# Designing a minibinder, mutant by mutant

Our target was a bacterial sulfatase-modifying factor enzyme-like domain-containing protein.

Target sequence: MRGGQGFTLPSEAQWEYACRAGTTTRFYSGHSEESLDRVGWYCENSVDKPHSVGEKEPNGFGLYDMHGNVWEWVEDDWHGNYNGAPDDGSVWIDNPRGSNRIIRGGSWIISARYCRSAYRYGHGPANRNSGLGFRLALSPGQPG

Starting binder: QLLLIMAEPDFDKGEYPVEIPMKITEKQRENLIKLLKELRKRLGRKIRVKYINEKGEEEEVIIN

In silico complex, binder last:
């Protein structure tokens, strides 16, 4: 039986919740590209390269690079709409697994619209490139 | 409440560093390594992970 205390990729819902940190704007810093420039690396400010994490402003939860730098895998399978999606923030996967997964956040080489909190991109897990990354989720649990 | 651990890309070395900023149990370590082996398949870089084991010792693993 799965314990609740393992490392995972975040669910899409968890990722977006973490990214927004209580905001409803396009970026947790605001709506404009000027707002994005304060918090993320994207095609207009990256000078065609990714950057070390934590160089821009964090969000209200203290998280860095939720907009831009590298796309981030989440655990969910790609679905084109939310019909049938869990409403409790749990991961949404098919059995058997879908052929595409979801990456979020945008990257250093892409335009601002793809870096928005709400933007979702379907991506095949076999299609590797240097603009892809992840962050891990760990549920709070009993100390070890 | 969910703890999110930021992976820190190291593009100068061609690796994807993951630093776990806490002591983890052996079961958590096994789960982490298994997960990272799966994620390696989706990355263009090998993964270098650092963590503190159950005995309080720093460990580093390369997943290629």
């Amino acid at each position: 039986m799965r314990g609740g205390q393992g490392f995972t990729l975040p669910s899409e819902a968890q990722w977006e919740y973490a990214c927004r940190a209580g905001t409803t704007t396009r970026f947790y810093s605001g709506h404009s590209e000027e707002s994005l420039d304060r918090v993320g690396w994207y095609c207009e400010n990256s000078v065609d390269k990714p950057h070390s994490v934590g160089e821009k402003e964090p969000n209200g939860f203290g998280l860095y690079d939720m907009h831009g730098n590298v796309w981030e895998w989440v655990e969910d399978d790609w679905h084109g709409n939310y019909n049938g999606a869990p409403d409790d923030g749990s991961v949404w996967i098919d059995n058997p697994r879908g052929s595409n997964r979801i990456i979020r956040g945008g990257s250093w080489i892409i335009s601002a619209r793809y870096c928005r909190s709400a933007y979702r991109y379907g991506h095949g897990p076999a299609n590797r490139n240097s603009g892809l990354g992840f962050r891990l989720a760990l549920s709070p649990g009993q100390p070890g | 409440q969910l703890l999110l651990i930021m992976a820190e890309p190291d593009f100068d070395k061609g690796e994807y560093p993951v630093e776990i900023p806490m002591k983890i149990t052996e079961k958590q370590r096994e789960n982490l390594i298994k997960l990272l082996k799966e994620l390696r398949k989706r990355l263009g870089r090998k993964i270098r992970v650092k963590y503190i084991n159950e005995k309080g010792e720093e460990e580093e693993v390369i997943i290629n």

Every structure and every change in binding came from computation, not from measurement.

## 1. Y16D and L35V

Let's begin with Y16D and L35V. The binder's strand residue Tyr16 lay against target Gly133 and Phe134, hydrogen-bonding to the latter's backbone. Its helix residue Leu35 covered target Phe7 and Thr8.

Predicted affinity decreased, so the starting design stayed. Asp16 made no lasting contact, and Val35 only grazed the target. Both shorter side chains probably left hydrophobic surface uncovered.

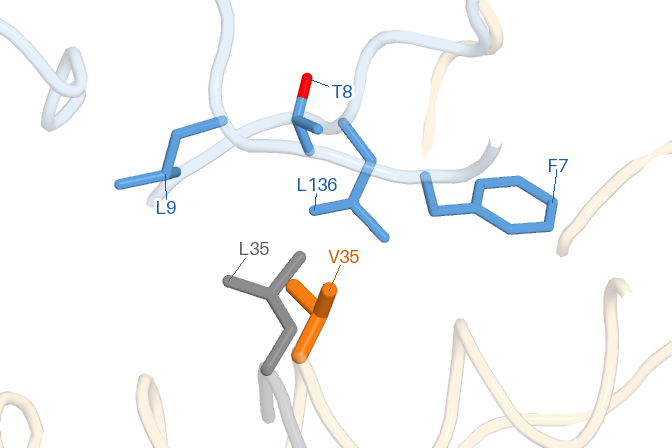
L35V, with the old side chain gray, the new one orange, and target Phe7, Thr8, Leu9 and Leu136 blue. Each close-up shows one of several predicted models, with close polar atoms joined by dashes; the text follows the consensus of the predictions, so the two can differ.

## 2. N31D and L36I

Next came N31D and L36I, both in the binder's helix. Asn31 touched target Gly6 and Phe7, hydrogen-bonding to the Phe7 backbone, while Leu36 met target Phe134.

Computed binding was essentially unchanged, and neither substitution was kept. Ile36 preserved the hydrophobic contact, whereas Asp31 let go, which suggests that the asparagine's hydrogen bond contributed little.

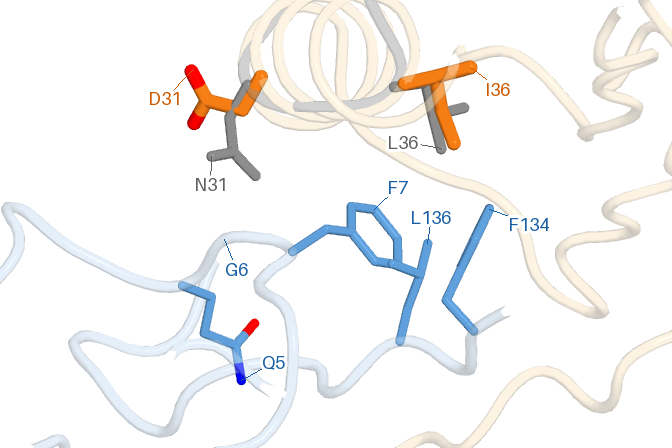
N31D and L36I beside target Gly6, Phe7 and Phe134.

## 3. L3Y and L35H

This mutant paired L3Y with L35H. In the binder's N-terminal loop, Leu3 touched target Leu138 and shared a backbone hydrogen bond with it. Leu35, remember, covered target Phe7 and Thr8.

The pair scored far below the starting design. The binder could not be placed reliably, so we have no contacts to interpret. A polar histidine may have suited the hydrophobic patch poorly, but the bulky tyrosine could also have been responsible.

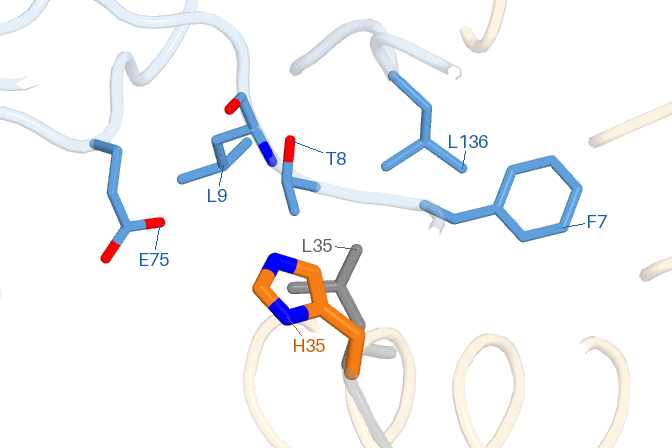
L35H near target Phe7, Thr8, Leu9 and Glu75.

## 4. I5T and M6E

Further along that loop came I5T and M6E. Ile5 touched target Phe7 and paired its backbone with target Leu136, while Met6 rested against target Val53 and Tyr64.

Predicted affinity increased, making this the best design so far. Thr5 kept the backbone pairing and added a side-chain hydrogen bond to the same backbone. Glu6 stayed against Val53 and formed a salt bridge with target Arg135. Either polar interaction might explain the gain.

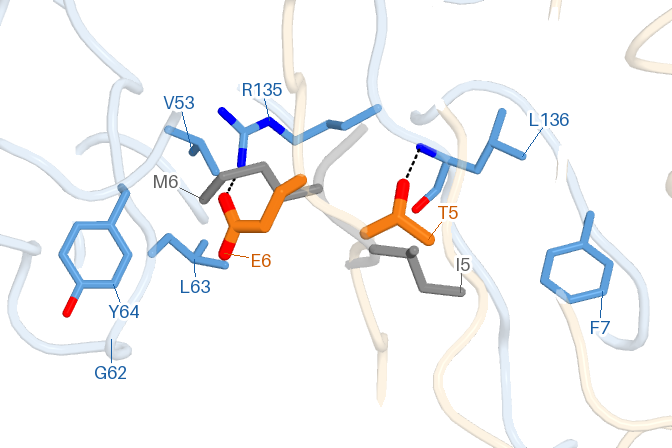
I5T and M6E among target Phe7, Val53, Arg135 and Leu136.

## 5. E6Q and L35I

E6Q then removed the charge that paired with target Arg135, while L35I reshaped the helix side chain lying on target Phe7, Thr8 and Leu136.

Computed binding went up, and both substitutions were carried forward. Gln6 hydrogen-bonded to the backbones of target Asp65, Gly68 and Val70, and also to target Asn69 and Glu72. An amide both donates and accepts hydrogen bonds, which probably suited this polar pocket. Ile35 retained Phe7 and Thr8, and its share of the gain could not be separated.

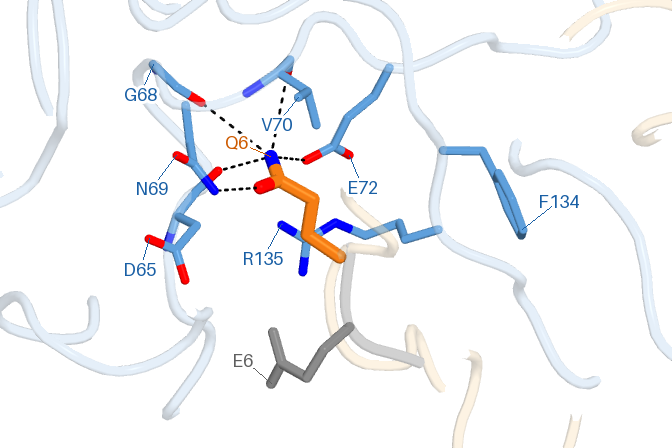
E6Q with target Asp65, Gly68, Asn69, Val70 and Glu72.

## 6. L4D and F11Y

On this new background came two loop substitutions, L4D and F11Y. Leu4 now lay against target Phe7 and Leu136, and Phe11 against target Pro50, Trp108 and Ser130.

The change was computed to be unfavorable. Asp4 paired its backbone with target Tyr64 but lost the hydrophobic contacts, and Tyr11 kept only Pro50. Poorer nonpolar contact at either site was a plausible cause.

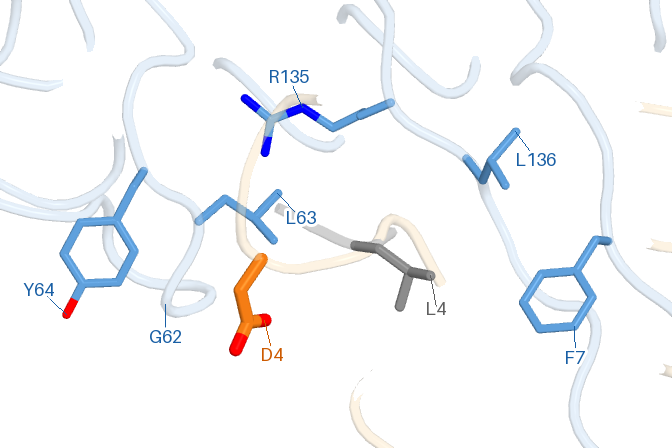
L4D beside target Phe7, Tyr64, Arg135 and Leu136.

## 7. Q6D and I35L

Now consider Q6D with I35L. The binder's Gln6 occupied the polar pocket, and its Ile35 touched target Phe7 and Thr8.

Predicted affinity decreased sharply. Asp6 touched only target Val53, with the pocket's hydrogen bonds gone, while Leu35 resumed its earlier contacts. Aspartate was the likelier culprit, being short, unable to donate hydrogen bonds from its side chain, and charged like target Glu72.

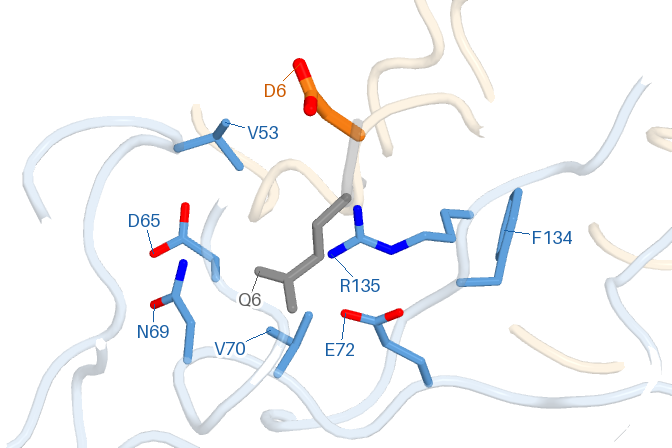
Q6D with target Val53, Asp65, Glu72 and Arg135.

## 8. Q6P and L43F

Q6P replaced the same pocket glutamine, and L43F enlarged a binder helix residue that contacted target Leu132 and Phe134.

This mutant scored far below the best design so far. Pro6 merely brushed the target, and Phe43 traded Phe134 for target Gly133. Proline cannot reproduce an amide's hydrogen bonds, which probably mattered, though the altered helix contact may have cost something too.

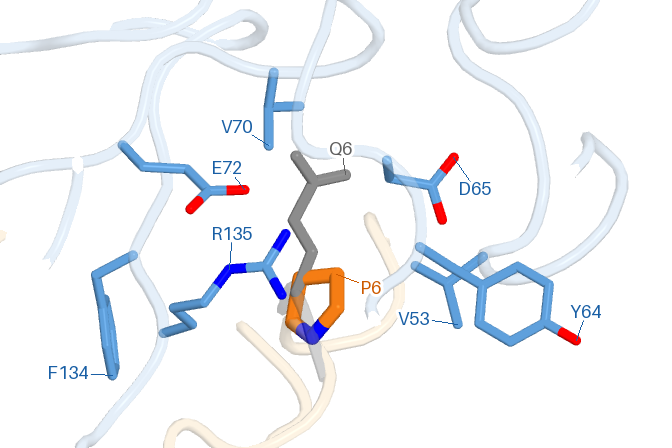
Q6P near target Val53, Glu72, Phe134 and Arg135.

## 9. F11Y and L39F

F11Y added a hydroxyl to the binder ring that met target Pro50, Trp108 and Ser130. L39F enlarged a helix side chain seated on target Leu9 and Phe134.

Computed binding went down steeply. Tyr11 kept Pro50 and hydrogen-bonded to the Ser130 backbone, but again lost Trp108. Phe39 kept the leucine's partners, so the contacts did not fully explain a drop this large.

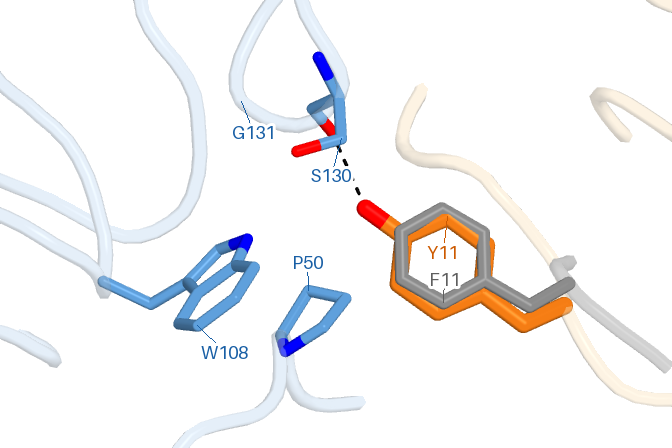
F11Y beside target Pro50, Trp108 and Ser130.

## 10. Q6E and I24L

Here Q6E swapped the pocket amide for an acid, and I24L altered a binder loop residue touching target Phe7.

The result was a large decrease in predicted affinity. Glu6 regained its salt bridge with target Arg135 but abandoned the pocket's hydrogen bonds, while Leu24 still touched Phe7. Together with mutant 5, this suggests that the amide's network was worth more than the salt bridge, although neither comparison isolated it.

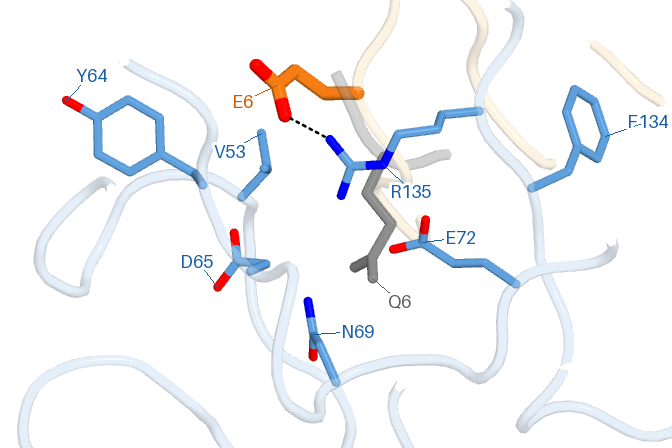
Q6E with target Val53, Asn69, Glu72 and Arg135.

## 11. L3N and M22L

L3N and M22L both fell in binder loops. By now Leu3 leaned on target Leu63 and Arg135, and Met22 reached target Leu138.

The mutant scored below the best design so far. Asn3 retained only Leu63, and Leu22 scarcely reached Leu138. The loss may reflect reduced nonpolar contact at either position.

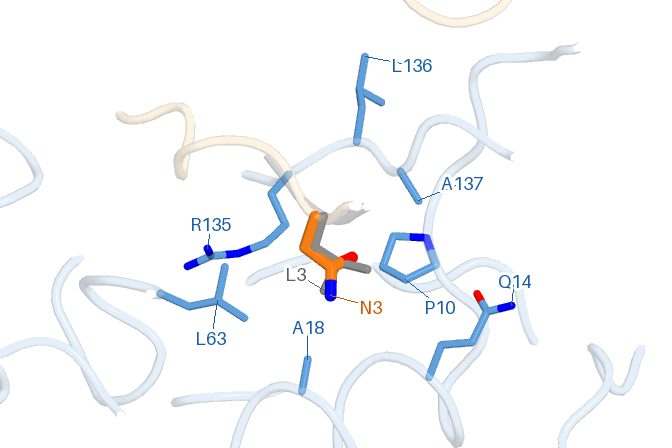
L3N among target Ala18, Leu63 and Arg135.

## 12. Y16N and G44A

What about Y16N with G44A? The binder's Tyr16 now touched target Leu132 and hydrogen-bonded to its backbone, while loop residue Gly44 just skimmed target Arg128.

Computed binding went down. Asn16 hydrogen-bonded instead to the backbones of target His51 and Val53, Ala44 met target Asn129, and binder Lys41 lost its hydrogen bond to Arg128. The binder seems to have shifted, gaining contacts that did not repay those it lost.

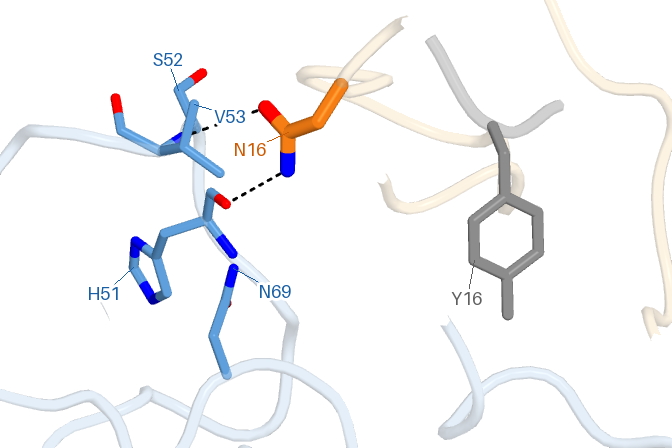
Y16N near target His51, Ser52 and Val53, with the old binder laid onto the new pose.

## 13. L2F and I20Q

L2F enlarged a binder loop residue whose backbone paired with target Leu138. I20Q put a polar side chain at a strand position that rested on target Phe7.

The pair was computed to be strongly unfavorable, and no trustworthy bound arrangement emerged. Losing hydrophobic cover for Phe7 is one possible reason, but there were no reliable contacts to check it against.

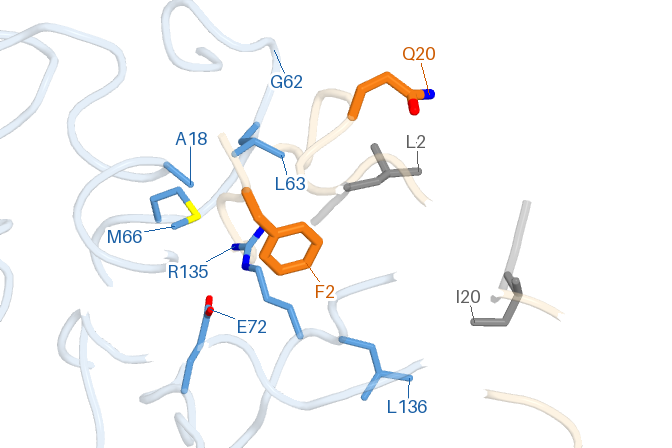
L2F and I20Q laid onto the earlier design's pose, with target Leu63, Met66, Arg135 and Leu136.

## 14. Q6K and P9M

Q6K offered the polar pocket a positive charge. Alongside it, P9M replaced a binder loop proline in light contact with target Pro50, Val70, Ser130 and Leu132.

Predicted affinity decreased greatly. Lys6 formed a salt bridge with target Glu72 and kept some hydrogen bonds to the pocket's backbone, but sat close to the positive target Arg135. Met9 found no stable partner. Charge repulsion, an incomplete network or a floppier loop could each have contributed.

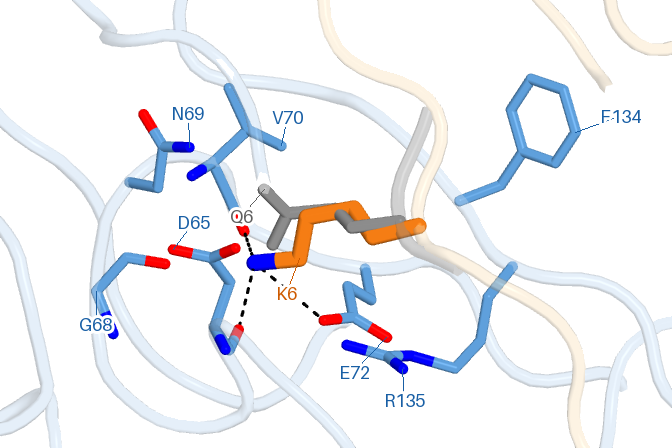
Q6K with target Asp65, Gly68, Glu72 and Arg135.

## 15. L3R and I35L

L3R put a charge where the binder's leucine met target Leu63 and Arg135, and I35L restored the original residue over target Phe7 and Thr8.

This combination scored far below the best design so far. Arg3 made no lasting contact, and binder Gln1 and Leu2 lost hydrogen bonds, while Leu35 stayed engaged. Repulsion from Arg135 may have loosened the N-terminus, though a cost from I35L could not be excluded.

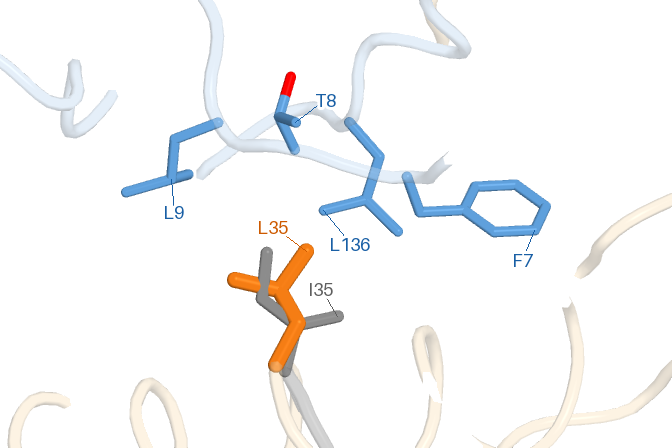
I35L beside target Phe7, Thr8, Leu9 and Leu136.

## 16. F11N and L39V

F11N and L39V both shrank binder side chains. Phe11 had touched target Pro50, Trp108 and Ser130, and Leu39 had touched target Leu9 and Phe134.

Computed binding went down markedly. Asn11 kept only Pro50, and binder Gln6 lost its hydrogen bond to target Gly68. Val39 retained both partners, perhaps less snugly. Losing the aromatic contact with Trp108 probably contributed.

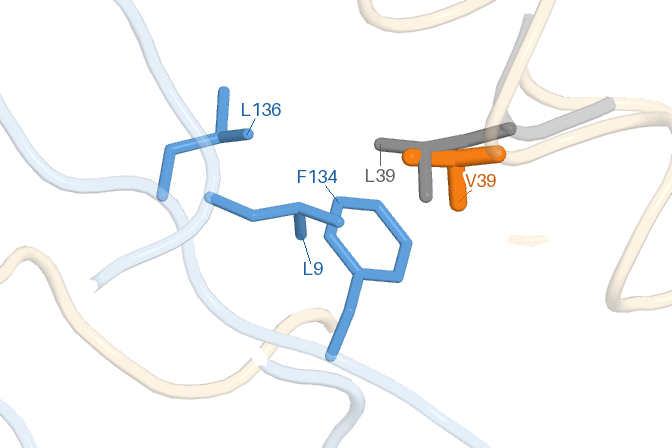
L39V with target Leu9, Phe134 and Leu136.

## 17. L39K and K41I

In the binder's helix, L39K and K41I effectively moved a lysine. Leu39 sat on target Leu9 and Phe134, and the backbone of Lys41 hydrogen-bonded to target Arg128.

The move was computed to be highly unfavorable. Lys39 gained a salt bridge with target Glu75 but left Phe134, and Ile41 lost the hydrogen bond. Once more, a salt bridge apparently failed to compensate for the contacts given up.

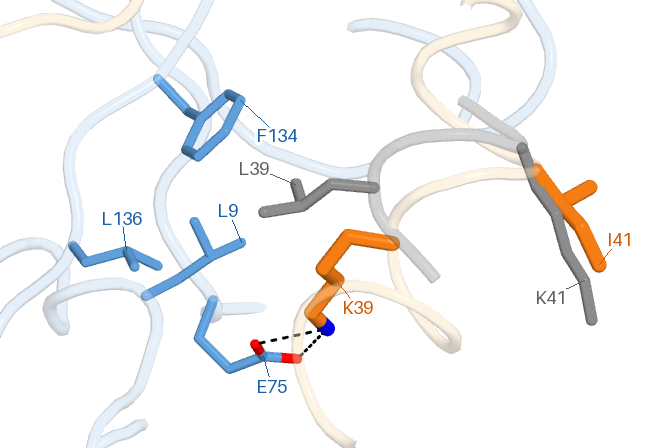
L39K and K41I near target Leu9, Glu75 and Phe134.

## 18. A7D and P9V

A7D and P9V took us back to the binder's N-terminal loop. Ala7 nestled against target Phe134, paired backbone to backbone, and Pro9 lightly touched the surface around target Pro50.

Predicted affinity decreased substantially. Val9 contacted Pro50, but Asp7 disengaged, and neighboring Gln6 lost its hydrogen bond to target Asp65. A charge beside Phe134, or the loss of proline's rigidity, may have unsettled the loop.

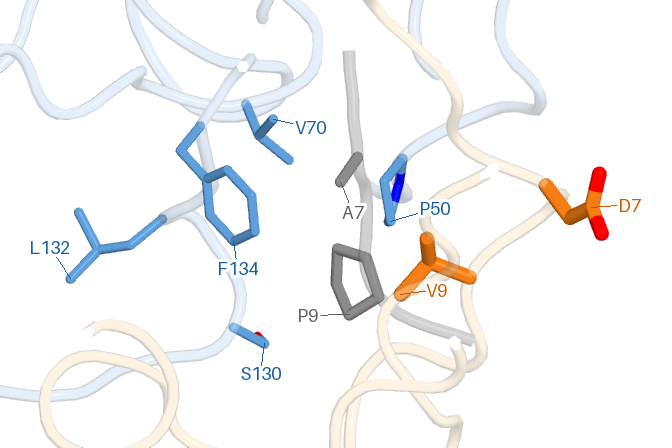
A7D and P9V with target Pro50, Val70, Leu132 and Phe134.

## What this target wants from a binder

The overall best design was mutant 5, which carried I5T, M6Q and L35I relative to the start and scored far above it, with a confidently predicted interface.

Final binder: QLLLTQAEPDFDKGEYPVEIPMKITEKQRENLIKILKELRKRLGRKIRVKYINEKGEEEEVIIN

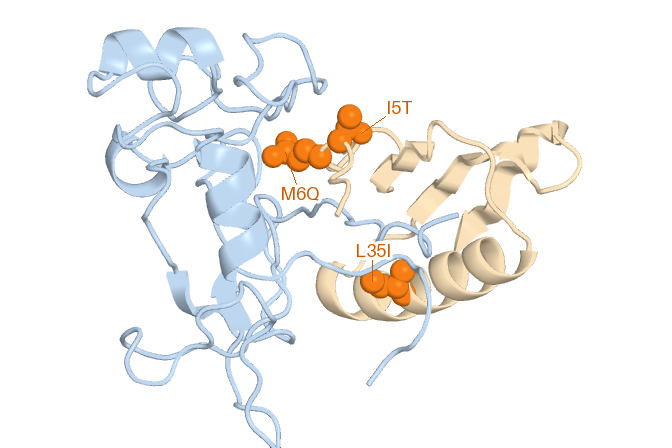
The whole final complex, with the target pale blue, the binder pale orange, and side chains that differ from the start as orange spheres.

So what should we take away? Substitutions came in pairs, so lessons about single positions are inferences. Most clearly, the predictions favored glutamine at binder position 6, a neutral amide able to hydrogen-bond across the target pocket formed by Asp65, Gly68, Asn69, Val70 and Glu72. Mutants with an acid, lysine or proline in its place all scored far lower.

Around that anchor, they favored a loop pairing its backbone with target Phe134, Leu136 and Leu138, with leucines at binder positions 3 and 4, a small alanine at 7, and phenylalanine at 11 against target Pro50 and Trp108. They also favored aliphatic side chains over the target's two interface phenylalanines: binder Ile20, Ile24 and Ile35 on Phe7, and binder Leu39, Leu43 and either leucine or isoleucine at 36 on Phe134.

The predictions argued against charges at binder positions 3, 4, 7 and 39, against resizing Leu39, and against trading the binder's rings at 11 and 16 for small polar groups. Above all, they did not favor a salt bridge bought at the expense of the pocket's hydrogen bonds or the hydrophobic cover on target Phe134.